Designing an antibody Fv against the copper resistance protein CopZ

The antibody in this tutorial covers a surface of CopZ, a copper resistance protein from Pseudomonadota, formed by two helical stretches and the loops beside them. The patch offers two glutamates, a lysine and a histidine, set among smaller residues such as alanine, serine and glycine.

The CopZ sequence: MPTFDVRGMTCGHCVKAVTASIHELDPAARVDVDLAGGVVKVESDRPAEAIANAIVEAGYEARPVS

The starting Fv: VH: EVQLVESGGGLVQPGGSLRLSCAASGFTLNNVKMNWVRQAPGKGLEWVSYINTSIGITYYADSVKGRFTISRDNAKNSLYLQMNSLRAEDTAVYYCARSAPPGADSRLFGHWGQGTLVTVSS VL: DIQLTQSPSSLSASVGDRVTITCQASQDDDFILNWYQQKPGKAPKLLIYDDSTLKTGVPSRFSGSGSGTDFTFTISSLQPEDIATYYCQQDNFTPPLTFGGGTKVEIK

Co-folded model of the target and the binder:
């Protein structure tokens, strides 16, 4: 399951913002956000770079971990 | 130093066309979510169109769907609104805007241009 | 679509007064609520985003509060430069974005 380190997720609405942006790219993606840990896990057949870009478009910084 | 500058407004007859431009500086348009918002004289704010510049997905208000097209040019760092089949009710100041996401650094987000006036009149 | 009802549509107050503007959403869909200031002849300026977060550089006399469907914007001590129309705006992370009808604030 591709994992991303995500900076800037400091609020309750951040989970919905990130999830919605990823679903714009891939509506079937499964998204698990660990707000306290700053980690997003995404089950999708899209490239990791595209998923990272979706998180950046939501307003945060992202880099792949695995 | 984030700036958005709209241009291309003017006087046009009903049924005519205009192309609005929004030049961005202080950030790149390649991975952002951008909007056009308009304001008729003496009226409130009305959302017009949206683009996700990374994947090219666009949305339009029902009042402009089929007549307006949002696009961008990454090389010029610019956003566009092509407006066809213009009507009197399209008369407004048009703004391009970048929303502020929750928890984001507000210095980079929440900016609007100064607007460009479109007048549709016989 | 989420509709926003903003109240009042206009108000007059004296310098130093506390001003309160409300924004009520047609449904609770865990959206964020932003507040904009628009001075005559100028573009809207973001003051508050994510319900209650002040944008950098915005004076502390401005505040936002609320959640769900009921949101409040407050100017704790009205200043002459605060003459403007104020708009609430929802962002549910998908279009359309929607705006309240605006509240025109004037000095008595």
């Amino acid at each position: 399951m591709p994992t991303f380190d995500v900076r800037g997720m400091t609020c309750g609405h951040c989970v919905k913002a990130v999830t919605a942006s990823i679903h714009e790219l891939d509506p079937a993606a499964r998204v698990d956000v660990d707000l306290a840990g700053g980690v997003v896990k995404v089950e999708s057949d899209r490239p990791a770079e595209a998923i990272a870009n979706a998180i950046v478009e939501a307003g945060y910084e992202a880099r792949p971990v695995s | 130093e984030v700036q958005l500058v709209e241009s291309g407004g003017g006087l046009v007859q009903p049924g005519g066309s205009l192309r609005l431009s929004c030049a961005a500086s202080g950030f790149t348009l390649n991975n952002v979510k951008m909007n056009w918002v308009r304001q008729a004289p003496g009226k409130g704010l009305e959302w017009v169109s949206y683009i996700n510049t990374s994947i090219g997905i666009t949305y339009y208000a029902d009042s402009v769907k089929g007549r307006f097209t949002i696009s961008r040019d990454n090389a010029k760092n610019s956003l566009y609104l092509q407006m066809n089949s213009l009507r009197a009710e399209d008369t407004a100041v048009y703004y391009c805007a970048r929303s502020a996401p929750p928890g984001a650094d507000s210095r980079l987000f929440g900016h609007w241009g100064q607007g460009t006036l479109v007048t549709v009149s016989s | 679509d989420i509709q926003l009802t903003q109240s009042p549509s206009s108000l007059s107050a004296s310098v130093g007064d506390r001003v309160t503007i409300t924004c009520q959403a047609s449904q609770d869909d865990d959206f964020i609520l932003n507040w904009y200031q628009q001075k005559p002849g100028k573009a809207p300026k973001l003051l508050i985003y994510d319900d209650s977060t002040l944008k950098t550089g915005v004076p502390s006399r401005f505040s936002g509060s609320g959640s769900g469907t009921d949101f409040t914007f407050t100017i704790s001590s009205l200043q002459p430069e605060d003459i403007a129309t104020y708009y609430c705006q929802q962002d549910n992370f998908t279009p359309p974005l929607t705006f309240g009808g605006g509240t025109k604030v004037e000095i008595k």

Residues are numbered sequentially along each chain. Antibody residues are marked VH or VL, and unmarked residues belong to CopZ. All structures and effects of sequence changes described here are computed predictions, not measurements.

At the start, CDR-H2 faces CopZ's E24 and E57, with CDR-H1 alongside and reaching N53. Two CDR-H3 prolines lie against the region around H13 and G59, while the VL loops meet H13, K16 and A17. Each candidate makes one replacement in the current lead, which is initially the starting Fv, and is compared with it.

1. What does VH N52K do, putting a lysine in place of an asparagine in CDR-H2? It improves predicted binding and becomes the current lead. The asparagine hydrogen-bonds to E24 and E57. The lysine lies against both, forms a salt bridge with E24 and hydrogen-bonds to the side chain and backbone of S21. Nearby, VH K33 gives up its own bonds to S21 and E24, while VH N31 gains contact with V56, VH Y59 with E24 and VH G103 with T10. A long, positive side chain probably suits the space between the two glutamates.

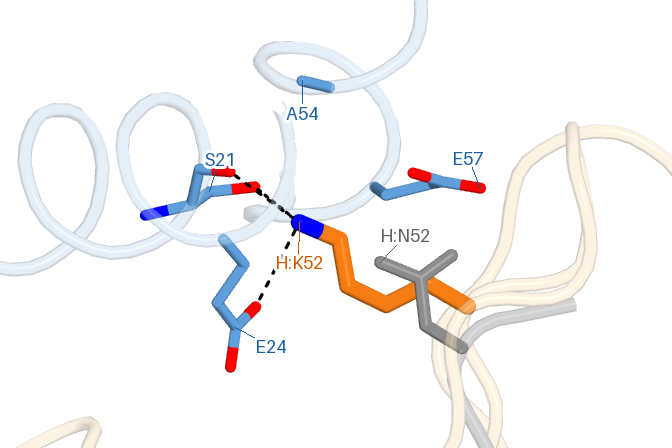
VH N52K is shown with the old side chain in gray, the new one in orange, and CopZ residues S21, E24, A54 and E57 in blue. The close-ups each come from a single predicted structure, whose polar contacts are dashed; a bond that most other predictions lack is treated as absent in the text.

2. How does VH K33H fare in CDR-H1? Predicted binding is greatly reduced, so the lysine stays. In the current lead it only grazes E57, whereas histidine hydrogen-bonds to that residue. However, VH N31 no longer rests against N53 and V56, and VH Y50 loses its hydrogen bond to E24. The shorter, mostly neutral ring seems to disturb its neighbors at a cost that new VL contacts with H13 and K16 do not repay.

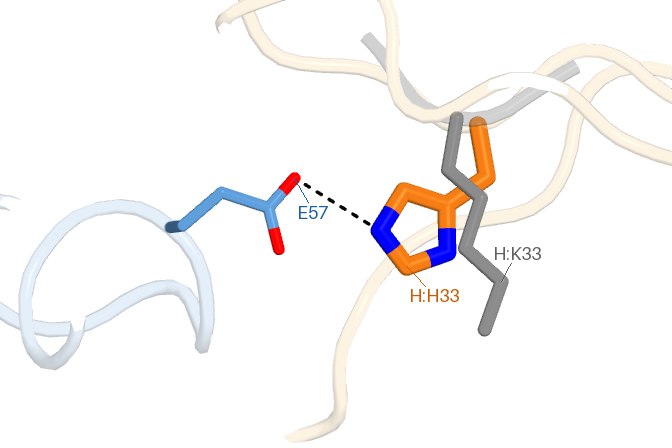
VH K33H appears beside CopZ E57, with the old binder laid onto the new pose.

3. Does VL D29S, which removes a negative charge from CDR-L1, make a difference? Predicted binding is essentially unchanged, and the aspartate is kept. Both residues make a backbone hydrogen bond with K16, an interaction that plausibly depends little on the side chain.

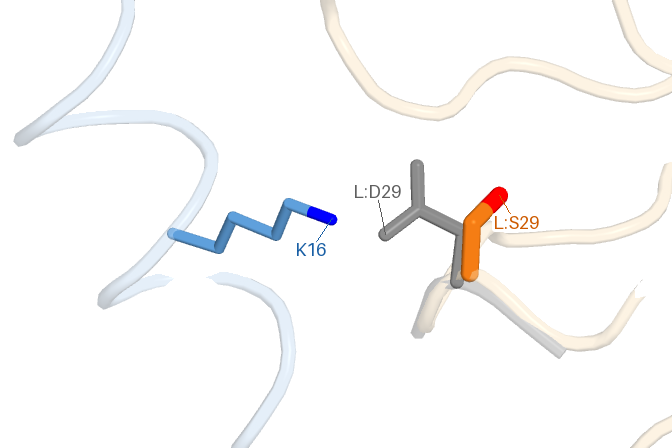
VL D29S is shown with CopZ K16.

4. What happens when VH Y50F takes the hydroxyl off a CDR-H2 tyrosine? Predicted binding is reduced, and the candidate is set aside. Tyrosine hydrogen-bonds to E24, while phenylalanine has no lasting contact with CopZ. VH K52 also loses its hydrogen bonds to S21. The hydroxyl, a good donor for a carboxylate, probably both holds E24 and helps organize the contacts around it.

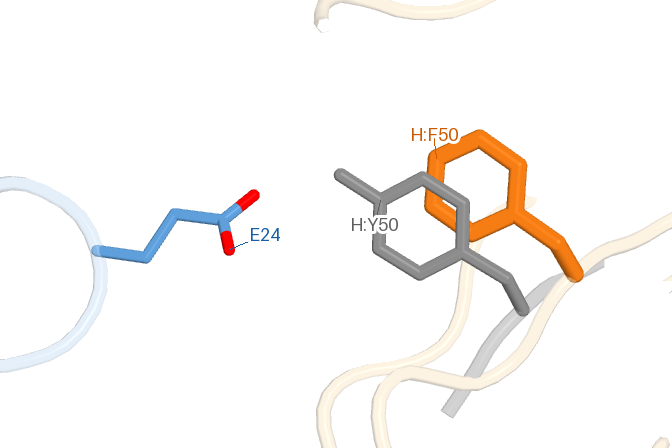
VH Y50F is shown with CopZ E24.

5. And what of VH Y59F, the same chemical change farther along CDR-H2? Here predicted binding improves, and the replacement joins VH N52K in the current lead. Either ring rests against E24, and this tyrosine has no hydrogen bond to CopZ to lose. With phenylalanine present, VH Y50 also settles against E24, so removing the hydroxyl may allow a closer fit around the glutamate.

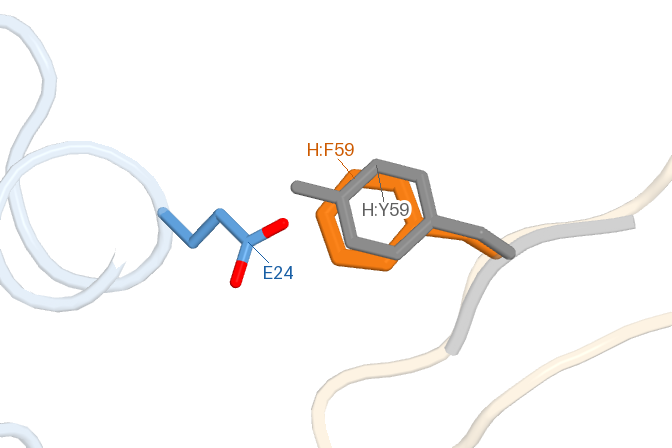
VH Y59F appears beside CopZ E24.

6. With that phenylalanine in place, what follows from VH K52N, which restores the original asparagine? The result is a large reduction in predicted binding, and lysine is retained. Asparagine recovers its hydrogen bonds to E24 and E57, but the salt bridge and the bonds to S21 disappear, as does the backbone hydrogen bond between VH T53 and E57. A short, neutral amide apparently cannot supply the reach and charge of lysine.

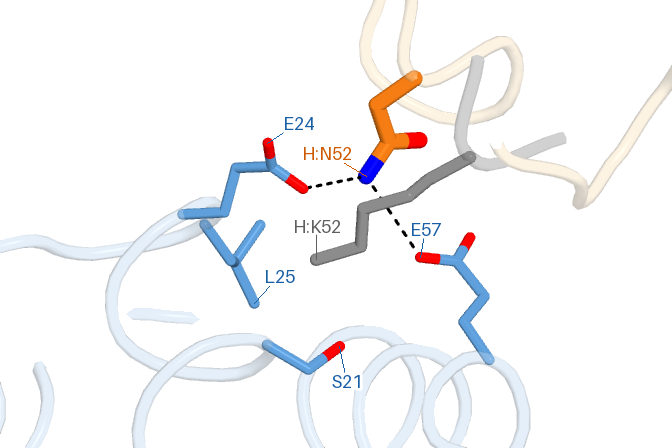
VH K52N is drawn among CopZ S21, E24, L25 and E57.

7. What does adding a hydroxyl to CDR-H3 through VH F109Y do? It leaves predicted binding about the same and is not carried forward. Phenylalanine sits against G59, while tyrosine only brushes it. This contact with a CopZ loop seems to tolerate some loosening.

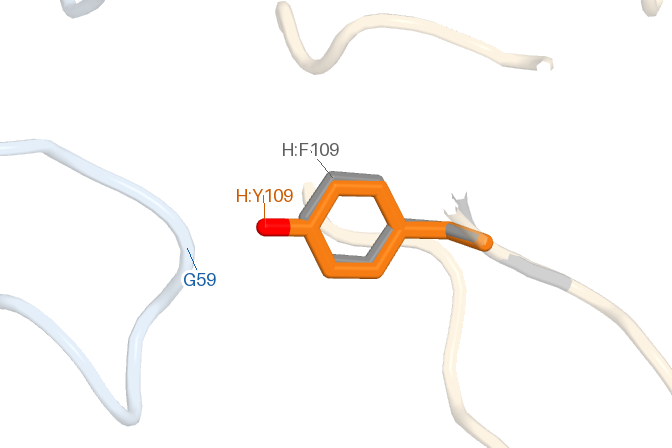
VH F109Y is shown with CopZ G59.

8. How does the design respond to VL P95R in CDR-L3? Predicted binding falls, and the proline stays. Proline lightly touches E24, yet arginine finds no stable contact with that glutamate or any other CopZ residue. Packing is also lost between VH Y50 and E24 and between VH I57 and L25. Proline's rigid ring may help shape the loop in a way that a long, flexible side chain cannot.

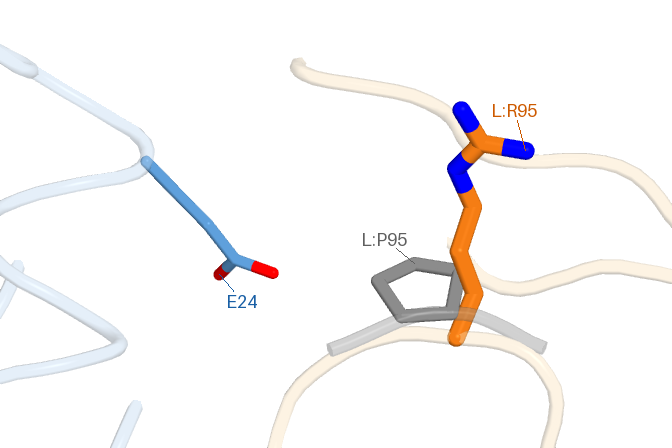
VL P95R appears with CopZ E24.

9. What comes of VL D30T, exchanging an aspartate for threonine in CDR-L1? Predicted binding holds level, so the current lead stands. Both residues lie against K16 and make a backbone hydrogen bond with it. The neighboring VL D29 gains a salt bridge to K16 with no evident benefit, perhaps because water competes well for these charges.

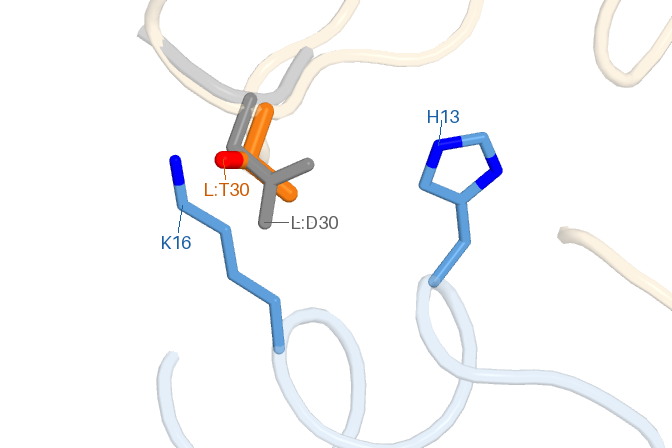
VL D30T is drawn with CopZ H13 and K16.

10. What does that same exchange do in CDR-L2, as VL D50T? Predicted binding is improved, and this candidate becomes the current lead. Aspartate hydrogen-bonds to H13, whereas threonine only skims C11 and H13, and VH P102 loses its packing against C11. These contacts do not explain the gain. One possibility is that a neutral side chain costs less to withdraw from water at this spot than a carboxylate.

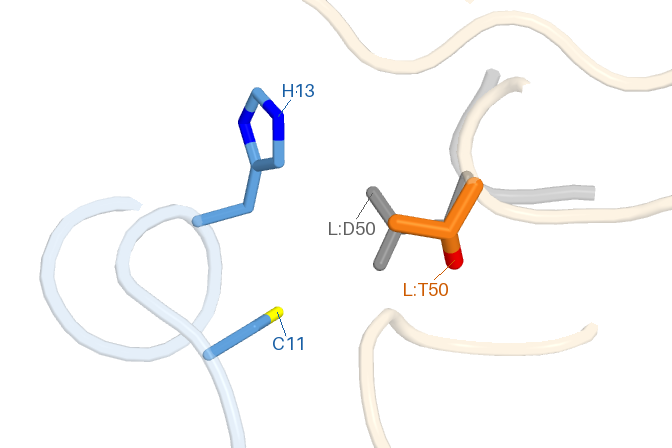
VL D50T is shown with CopZ C11 and H13.

11. What is the effect of VL N92D, which brings a negative charge into CDR-L3? There is no appreciable change in predicted binding, and the asparagine remains. Each residue makes only glancing contact with K16. Aspartate could in principle pair with that lysine, but no salt bridge appears.

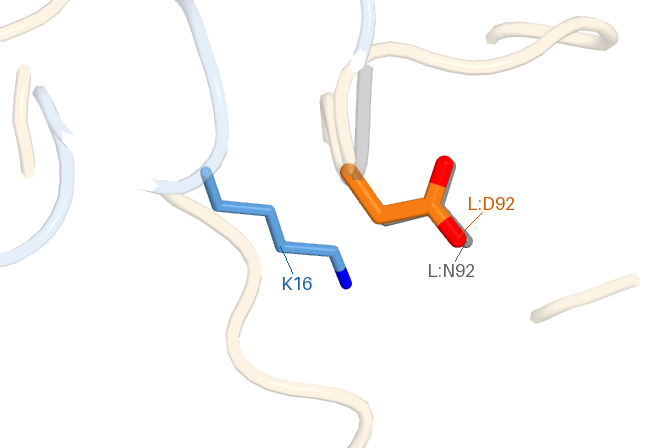
VL N92D appears beside CopZ K16.

12. How does lysine fare in place of a CDR-L3 proline, in VL P95K? It reduces predicted binding and is dropped. Like arginine, it gives up proline's faint contact with E24 and establishes no steady one of its own. No other contacts are lost this time, so the contacts explain little, although both results fit a role for proline in shaping the loop.

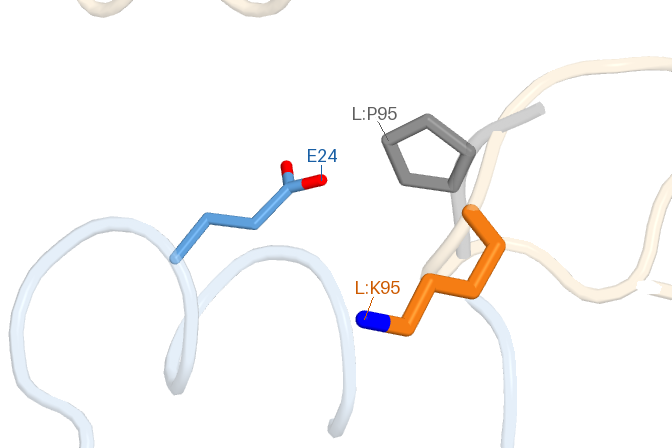
VL P95K is shown with CopZ E24.

13. What if VH F59R trades a CDR-H2 ring for a positive charge? Predicted binding stays about where it is, and phenylalanine is kept. Arginine still lies against E24 and adds a salt bridge to it. Meanwhile, VH K52 loses its hydrogen bond to the S21 backbone, and VH S54 exchanges a hydrogen bond to E57 for one to N53. The new charge pair may be offset by this rearrangement.

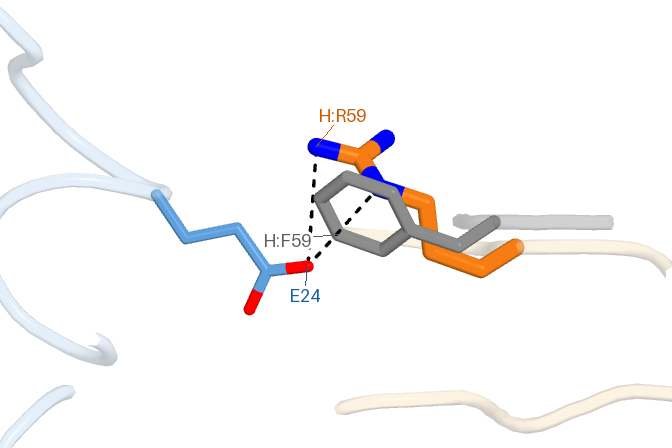
VH F59R is drawn with CopZ E24.

14. What does VH Y50N do, putting a small polar residue in place of a CDR-H2 tyrosine? Predicted binding drops sharply, so tyrosine stays. Asparagine keeps neither the hydrogen bond nor the packing with E24, and VH F109 loses its hold on G59. A restored salt bridge from VH K33 to E24 does not compensate. Together with the phenylalanine result, this suggests that the position needs both a hydrogen bond donor and a ring to carry it to E24.

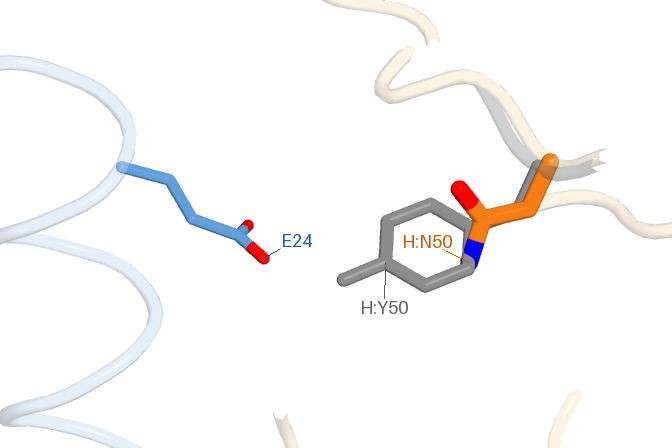
VH Y50N appears with CopZ E24.

15. How does VL F93I fare, swapping an aromatic side chain for a branched one in CDR-L3? It greatly reduces predicted binding and is not kept. Phenylalanine lies against K16 and A17, while isoleucine merely grazes K16, A20 and E24. Being hydrophobic seems insufficient here. A broad, flat ring probably covers the alanine and the lysine's carbon chain more fully.

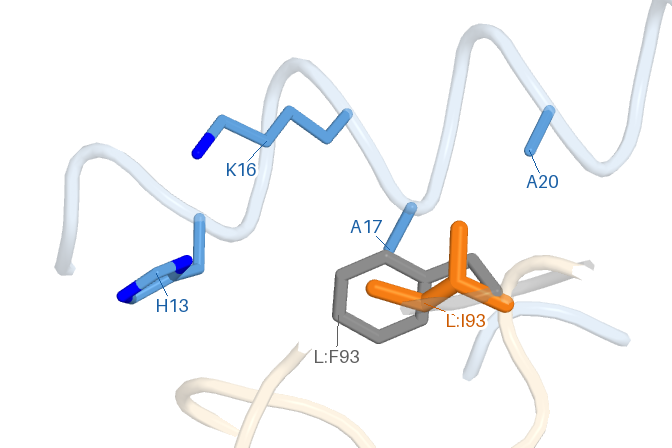
VL F93I is drawn among CopZ H13, K16, A17 and A20.

16. Now that the current lead includes VL D50T, what does VH K52N do? Predicted binding is again greatly reduced, and lysine stays. Asparagine hydrogen-bonds to both glutamates but lacks the salt bridge to E24 and the bonds to S21. VH N31 loses its packing against N53 and V56, and VH T53 its backbone bond to E57. The preference for lysine thus persists with either residue at VL position 50.

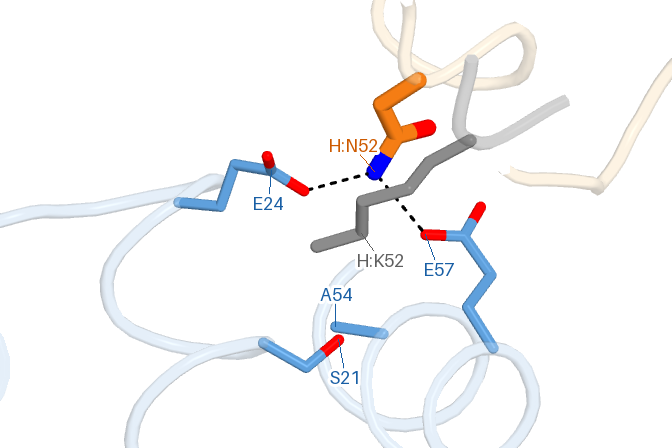
VH K52N is shown with CopZ S21, E24, A54 and E57.

17. What happens when VL F93D puts an acid in place of the CDR-L3 phenylalanine? Predicted binding falls steeply, and the current lead is retained. Aspartate only brushes K16, A17 and A20, replacing the ring's close packing without forming a salt bridge. In the other chain, VH Y50 loses its contacts with E24 and VH K52 its bond to the S21 backbone. Since isoleucine also fares poorly, loss of the ring is the likely common cause.

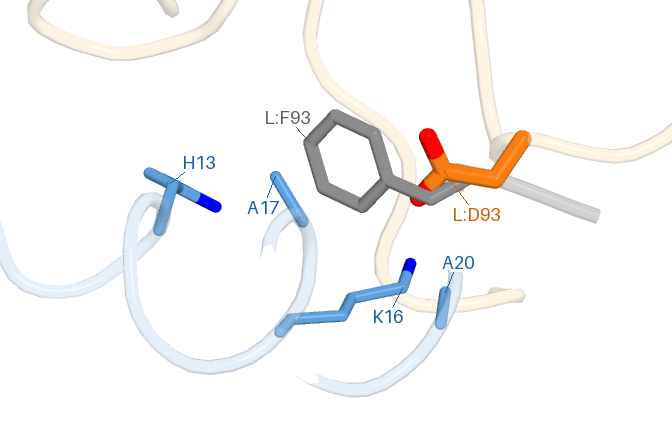
VL F93D is drawn among CopZ H13, K16, A17 and A20.

The best design overall carries VH N52K/Y59F and VL D50T. Its predicted binding is greatly improved over the start, and its interface is modelled with confidence.

The final Fv: VH: EVQLVESGGGLVQPGGSLRLSCAASGFTLNNVKMNWVRQAPGKGLEWVSYIKTSIGITFYADSVKGRFTISRDNAKNSLYLQMNSLRAEDTAVYYCARSAPPGADSRLFGHWGQGTLVTVSS VL: DIQLTQSPSSLSASVGDRVTITCQASQDDDFILNWYQQKPGKAPKLLIYTDSTLKTGVPSRFSGSGSGTDFTFTISSLQPEDIATYYCQQDNFTPPLTFGGGTKVEIK

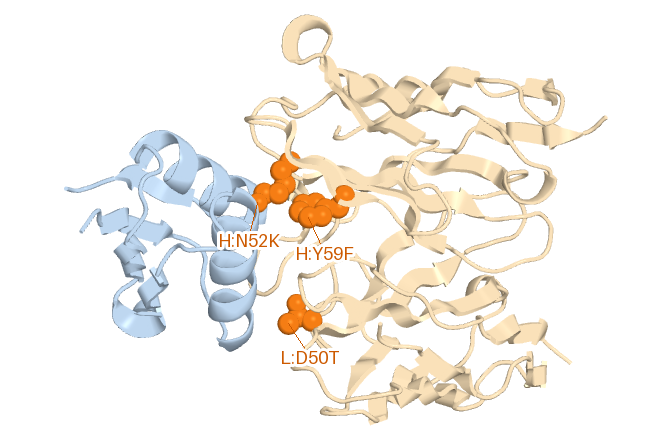
The whole final complex shows CopZ in pale blue and the Fv in pale orange, with side chains that differ from the start as orange spheres.

Against this face of CopZ, the predictions favor a binder that surrounds E24 and engages E57. That means lysine at VH 52 to pair with E24 and reach S21, tyrosine at VH 50 to donate a hydrogen bond, and phenylalanine at VH 59, where arginine does about as well. They also favor an aromatic ring at VL 93 over K16 and A17, and threonine over aspartate at VL 50, near C11 and H13. VH N31, VH T53, VH S54 and the CDR-H3 prolines supply further modelled contacts, though no replacement tests them.

The predictions disfavor shortening VH K52 or VH Y50 to asparagine, removing the VH Y50 hydroxyl, or giving up the VL F93 ring. They also argue against histidine at VH 33 and long basic residues at VL 95, even though the original residues there scarcely meet CopZ. The replacements tried at VL 29, VL 30, VL 92 and VH 109 make little difference, and placing a charge near an opposite one on the target is not enough by itself to improve predicted binding.